User: Here are an antibody Fv and its target, a DUF433 domain-containing protein from Clostridia. How does the starting design sit?

Target: MQEISPGIVVDPEIKGGKPVIKGTRVPVDLLLGKLAGGATYEEVMEEYELTRDQIYAALRFAATVSTPITCNTTGRDLE

Starting Fv: VH: QVQLQESGPGLVEPSGTLSLTCAVSGGSDFLFQDYTWVRQTPGTGLEWIGEIFYNGGTDYNPSLKSRVTISVDKSKNQFSLKLSSVIAADTAAYYCARVTASKNAIDYWGQGTLVTVSS VL: DIQMTQSPSSLSASVGDRVSITCRASQNSDYYINWYQQKPGKAPKLLINAFKPLKSGVPSRVSGSGSGTDFTLTISSLQSEDFATYYCQQSHGSPDTFGQGTKVEIK

Computed backbone of the complex, before any changes:
Amino acid sequence: MQEISPGIVVDPEIKGGKPVIKGTRVPVDLLLGKLAGGATYEEVMEEYELTRDQIYAALRFAATVSTPITCNTTGRDLE
Amino acid sequence: QVQLQESGPGLVEPSGTLSLTCAVSGGSDFLFQDYTWVRQTPGTGLEWIGEIFYNGGTDYNPSLKSRVTISVDKSKNQFSLKLSSVIAADTAAYYCARVTASKNAIDYWGQGTLVTVSS
Amino acid sequence: DIQMTQSPSSLSASVGDRVSITCRASQNSDYYINWYQQKPGKAPKLLINAFKPLKSGVPSRVSGSGSGTDFTLTISSLQSEDFATYYCQQSHGSPDTFGQGTKVEIK
């Protein structure tokens, strides 16, 4: 098990190594899919037994990984 | 209420491919769930075959991994099981099922379908 | 793989009896242990989700407990509808594994 973002862990034996909320088996991608499908935070908190801070941890992680990697061209390494 | 129903041939030749489909109905949200296949032989109990995740990824029991494929058809609200190179020991009742997100329990089961491997 | 060993394999009991079924994991880990009831000709039915009875549809006489490698399903006062086969399942890590089952029969 490895914590790859605050409150988000990966373990090869848990959900195929997908990022999950620490202390749970709730995958970040499934949680975000439920919210994108129109579920409220309150519904998700009840169904998945999550705190609001756990949802925020998943959202913060997703925001970080969805940001494009900027190749800083002060070294001009890529593109 | 979520309902799952297995379908497919009940008899498969040795060395052939077992192929089953699970139709999911009555639920509000097929696309945002993880699903599993479990089999049961008389007297030996339940064996987890594998799981298909919301993102399309899969995880398989190592004992079956070289022979198993689970896939999804989102347009039909269906997922499937293929088990190749079957032997007599693959004779079992096969269940499709839904997995809870928080604790990975299996909260909804199909009724099961018996698949017999014989010539 | 984590092997789950249930005991006893079967038991005979009367209505009103206290019944305990144990399940032992082959390795010490933080397990989510789920328990299922299965009646003949039917699919298994989830009873205990990570040591807690389901919110509805499971009577208060059914409870789960345990830690480490040893886990117990207890029915405090057996009723006629409780005669079935019971399975434990670990779902901590892949592959998920089940106990071999415990058949509870009427005496």
């Amino acid at each position: 098990m490895q914590e790859i973002s605050p409150g988000i862990v990966v373990d090869p034996e848990i959900k195929g190594g997908k990022p999950v909320i620490k202390g749970t088996r709730v995958p970040v991608d499934l949680l975000l899919g439920k919210l994108a499908g129109g579920a409220t935070y309150e519904e998700v908190m009840e169904e998945y037994e999550l705190t609001r801070d756990q949802i925020y941890a998943a959202l913060r992680f997703a925001a970080t990984v969805s940001t494009p990697i900027t190749c800083n061209t002060t070294g001009r390494d890529l593109e | 209420q979520v309902q799952l129903q297995e379908s497919g041939p009940g008899l498969v030749e040795p060395s052939g491919t077992l192929s089953l489909t699970c139709a999911v109905s009555g639920g509000s949200d097929f696309l945002f769930q993880d699903y599993t296949w479990v089999r049961q032989t008389p007297g030996t109990g339940l064996e987890w075959i594998g799981e298909i995740f919301y993102n399309g990824g899969t995880d398989y029991n190592p004992s079956l991994k070289s022979r198993v494929t689970i896939s999804v058809d989102k347009s039909k609200n269906q997922f499937s099981l293929k088990l190749s190179s079957v032997i007599a020991a693959d004779t079992a009742a096969y269940y499709c099922a839904r997995v809870t997100a928080s604790k990975n329990a299996i909260d909804y089961w199909g009724q099961g379908t018996l698949v017999t491997v014989s010539s | 793989d984590i092997q789950m060993t249930q005991s006893p394999s079967s038991l005979s009991a009367s209505v009103g009896d206290r019944v305990s079924i144990t399940c032992r994991a082959s390795q010490n880990s933080d397990y989510y242990i789920n328990w299922y009831q299965q009646k003949p000709g039917k699919a298994p039915k989830l009873l205990i989700n990570a040591f807690k009875p389901l919110k509805s549809g499971v009577p208060s006489r059914v409870s789960g407990s345990g830690s480490g490698t040893d886990f117990t399903l207890t029915i405090s006062s057996l009723q006629s509808e409780d005669f079935a086969t019971y399975y434990c399942q670990q779902s901590h890590g892949s592959p998920d594994t089940f106990g071999q089952g415990t058949k509870v029969e009427i005496k």

Advisor: Numbering is sequential along each chain. HC and LC mark the antibody's heavy and light chains, and unmarked residues are the target's. Structures and outcomes all come from computational prediction, with no experiment behind them.

HC D34 and HC E51 form salt bridges with K15, and HC N104 hydrogen-bonds to it. HC F32 and HC Y54 lie against the helix bearing L30 and K34, while HC A101 and HC S102 rest on Y48. The light chain meets R25 and E13. This design is the first reference.

User: What does HC E51D do?

Advisor: It is predicted to impair binding severely. The glutamate, in CDR-H2, pairs with K15, and the variant has no reliable pose. Aspartate keeps the charge but may be too short to reach.

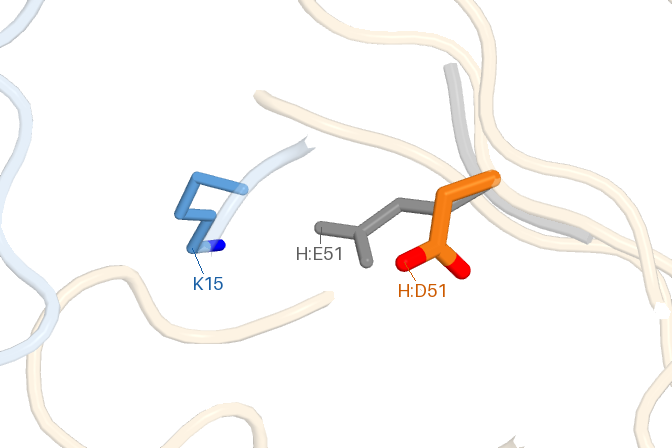
HC E51D beside K15, with the old side chain gray, the new one orange and target residues blue. Throughout, dashed lines are the polar contacts of just the one model drawn; only those that persist from model to model count as bonds in the text.

User: And HC V99Q/S102G, in CDR-H3?

Advisor: The pair scores far below the reference. HC V99 grazes K15 and HC S102 rests on Y48, but the variant cannot be placed with confidence, and neither mutation can be singled out.

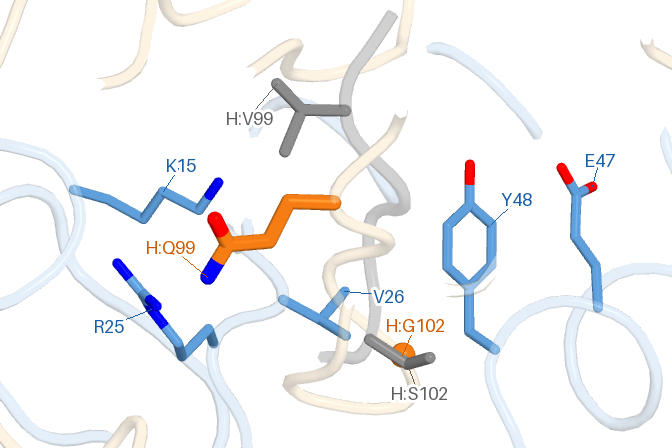
HC V99Q/S102G with K15, R25 and Y48.

User: What about HC A101L?

Advisor: It is predicted to be tolerated, with no clear gain. Alanine contacts only Y48, whereas leucine also reaches V26 and L30, and its backbone hydrogen-bonds to that of R25. Losses elsewhere, including the salt bridge from LC K55 to E46, may offset this.

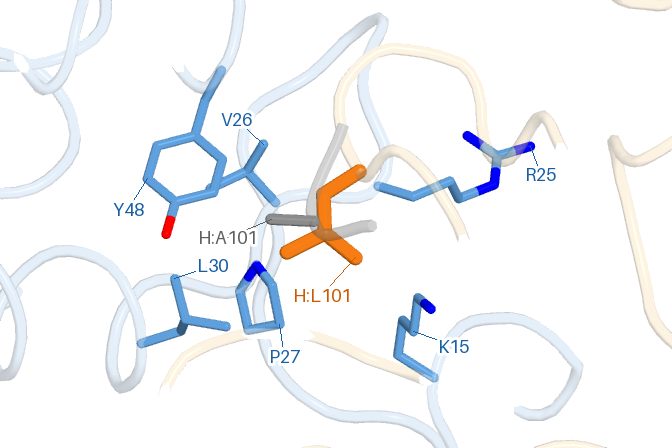
HC A101L among R25, V26, L30 and Y48.

User: How does LC G93T fare?

Advisor: It is disfavored by the calculation. This CDR-L3 glycine only brushes E13 and R25. The variant's pose is uncertain, though a branched side chain might crowd or strain the loop.

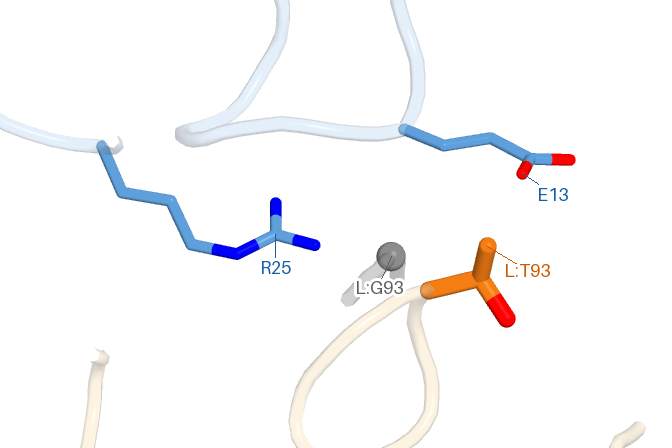
LC G93T near E13 and R25.

User: And LC S94D, next door?

Advisor: It is expected to reduce affinity sharply. The serine lies against E13, and their backbones share a hydrogen bond. No dependable pose emerges, but an acid beside E13 may be repelled.

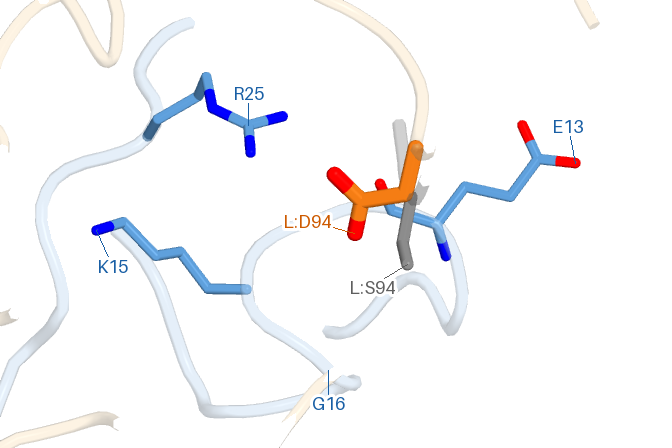
LC S94D with E13 and R25.

User: What happens with HC S102K?

Advisor: The calculation strongly disfavors it. Serine sits against Y48, and the lysine variant has no trustworthy pose. Despite the acidic E47 and E49 nearby, a long side chain may fit poorly here.

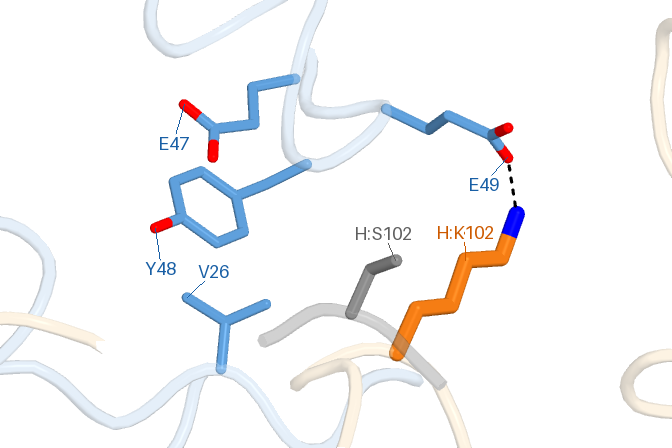
HC S102K near E47, Y48 and E49.

User: What about HC D29E, in CDR-H1?

Advisor: It scores level with the reference. The aspartate's salt bridge with K34 disappears and glutamate finds no lasting partner, which suggests that this bridge contributes little here.

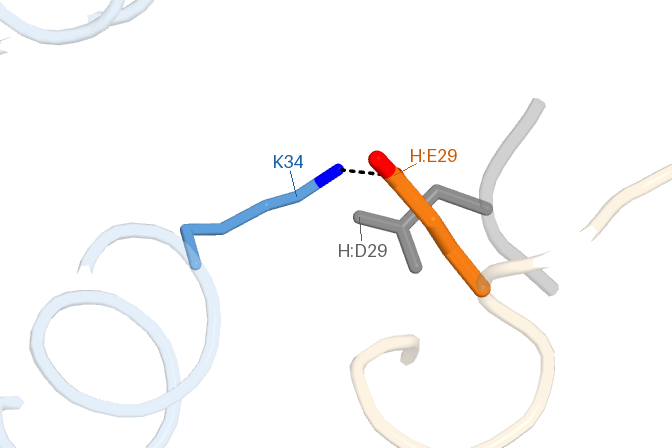
HC D29E beside K34.

User: And HC N55D, in CDR-H2?

Advisor: It is predicted to improve binding and becomes the reference. Asparagine hardly reaches K18 and D29, whereas aspartate forms a salt bridge with K18, which apparently outweighs the like charge of D29. HC Y54 also gains contact with P27 and a hydrogen bond to D29.

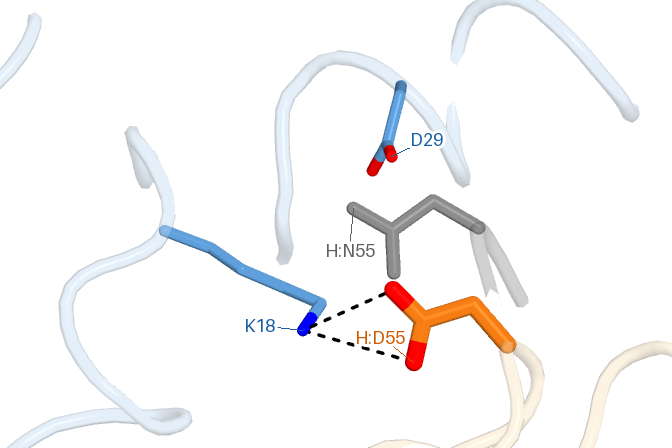
HC N55D with K18 and D29.

User: What does HC F32L/F53L do?

Advisor: It is predicted to be damaging. HC L32 keeps L30 and K34 but loses G33, while HC L53 keeps K15 but loses G16. The bridge from HC E51 to K15 and the backbone bond from LC S94 to E13 also go. Either mutation could be responsible.

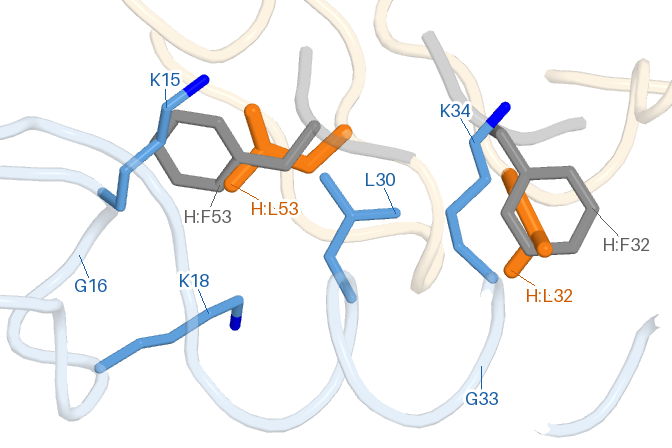
HC F32L/F53L with K15, G16, L30, G33 and K34.

User: What about HC A101L, now with HC N55D in place?

Advisor: Here it is favored by the calculation and is carried forward. Leucine again extends beyond Y48 to V26 and L30, a hydrophobic patch that suits it, and its backbone now bonds to both R25 and V26. HC Q33 gains a hydrogen bond to E47, while HC S102 leaves Y48. The same mutation can thus fare differently in a different background.

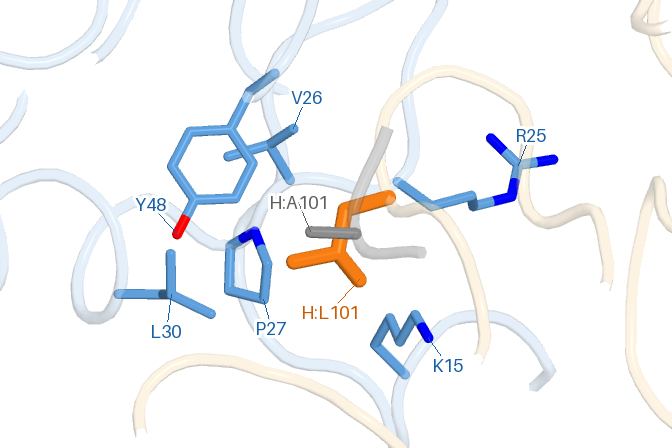
HC A101L against R25, V26, L30 and Y48.

User: And HC F32A with LC S94D?

Advisor: Together they score far below the reference. Alanine gives up most of the phenylalanine's contact with L30, G33 and K34, along with a backbone hydrogen bond to Y48. LC D94 keeps the backbone bond to E13 and gains a salt bridge with R25, but it was already disfavored alone, so the alanine's share is unclear.

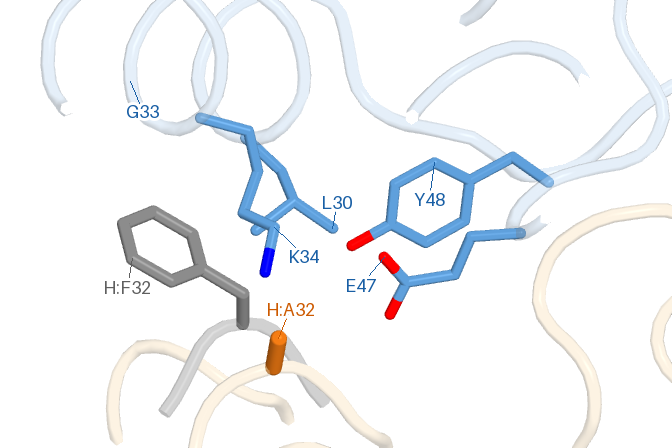
HC F32A near L30, G33, K34 and Y48.

User: How does HC D34F/S102G fare?

Advisor: It is predicted to impair binding greatly. HC F34 touches P27 in place of the salt bridge with K15, and HC N104 loses K15 too. HC G102 trades the serine's hydrogen bond to E49 for a backbone bond with Y48. Stripping K15 of partners is a plausible cause, though the glycine may contribute.

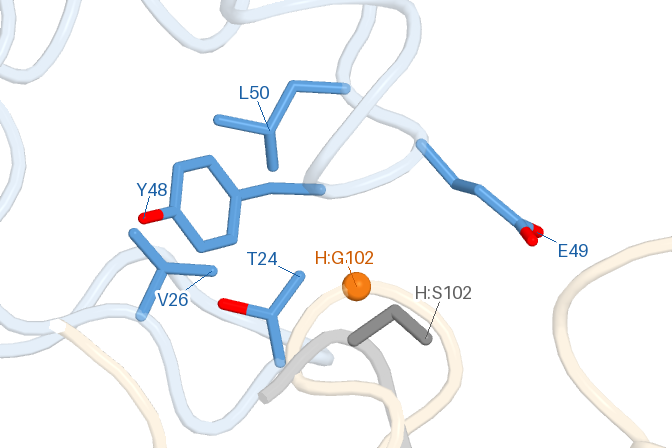
HC S102G near Y48 and E49.

User: What about LC S94A?

Advisor: It is predicted to be neutral, so the reference stays. Alanine loses the packing against E13 but keeps the backbone hydrogen bond, suggesting that the serine hydroxyl is dispensable.

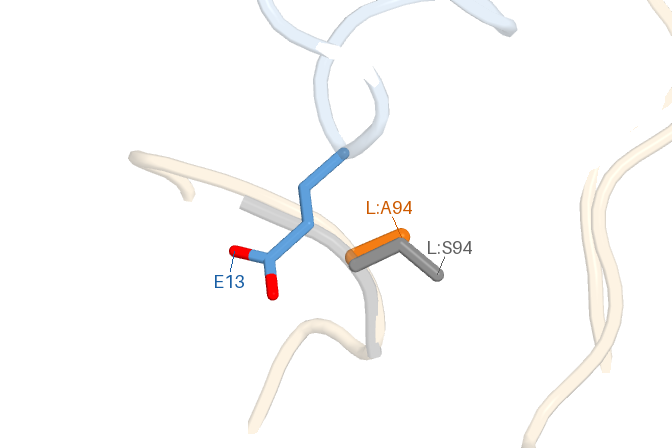
LC S94A beside E13.

User: And HC D55T with LC S91Y?

Advisor: The pair is strongly disfavored by the calculation, and its pose is unresolved. Threonine lacks the charge that pairs with K18, and tyrosine adds bulk where serine just skims R25. Either could explain the drop.

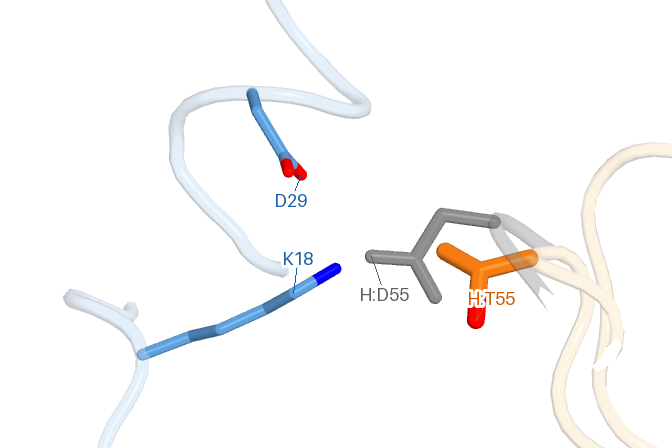
HC D55T with K18 and D29.

User: What happens with HC F32E/L101Y?

Advisor: It is expected to enhance affinity and becomes the reference. HC E32 gives up L30, G33 and Y48 but adds a salt bridge to its contact with K34. HC Y101 keeps the leucine's contacts and backbone bonds while spreading onto K15, R25 and P27, as a broad ring can. Both look plausible, but neither is tested alone.

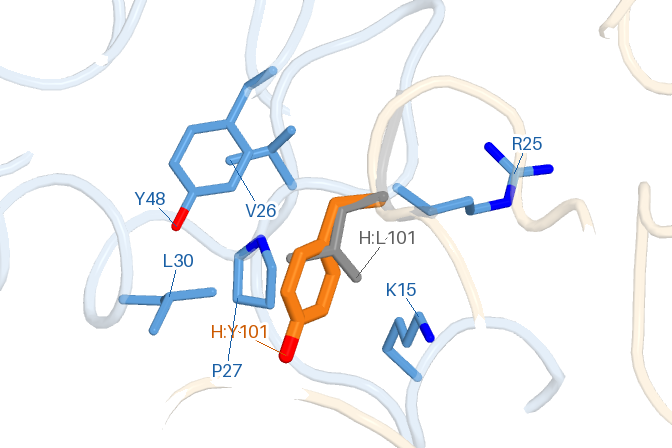
HC L101Y among K15, R25, V26, P27, L30 and Y48.

User: And HC S102N/K103Q?

Advisor: It scores below the reference. Asparagine replaces the serine's packing on E49 with hydrogen bonds to the backbone of Y48 and E49. Glutamine, however, loses the lysine's bond to the G23 backbone, and HC Y101 loses its backbone bond with V26. The new bonds apparently do not compensate.

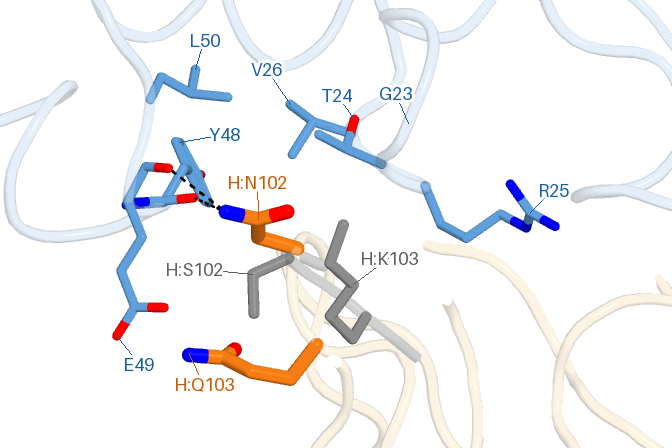
HC S102N/K103Q with G23, V26, Y48 and E49.

User: Which design comes out best overall?

Advisor: The one carrying HC F32E/N55D/A101Y. It scores far above the start, and its interface is predicted with confidence.

Final Fv: VH: QVQLQESGPGLVEPSGTLSLTCAVSGGSDFLEQDYTWVRQTPGTGLEWIGEIFYDGGTDYNPSLKSRVTISVDKSKNQFSLKLSSVIAADTAAYYCARVTYSKNAIDYWGQGTLVTVSS VL: DIQMTQSPSSLSASVGDRVSITCRASQNSDYYINWYQQKPGKAPKLLINAFKPLKSGVPSRVSGSGSGTDFTLTISSLQSEDFATYYCQQSHGSPDTFGQGTKVEIK

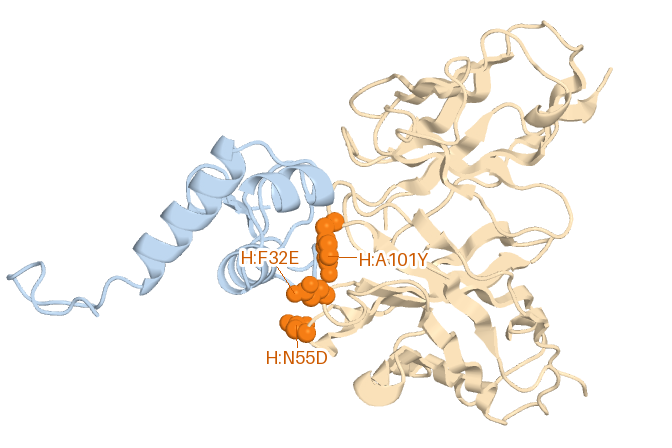
The final complex, with the target pale blue, the binder pale orange and the changed side chains as orange spheres.

User: What does this target want from a binder?

Advisor: The predictions favor acids facing its lysines: HC D34 and HC E51 at K15, and HC D55 at K18. HC E32 meets K34, although its benefit is only seen together with HC Y101.

They also favor a large hydrophobic or aromatic side chain at HC 101, covering V26, L30 and Y48 while its backbone bonds to R25 and V26. The best design keeps HC F53 and HC Y54 against the K15 loop and the L30 helix, HC K103 at G23, and LC Y32 and LC H92 at R25.

Small residues appear to suit the remaining sites: glycine at LC 93, serine or alanine at LC 94, and serine at HC 102. The predictions argue against shortening HC E51, branching at LC 93, placing lysine at HC 102, or putting an acid at LC 94 beside E13.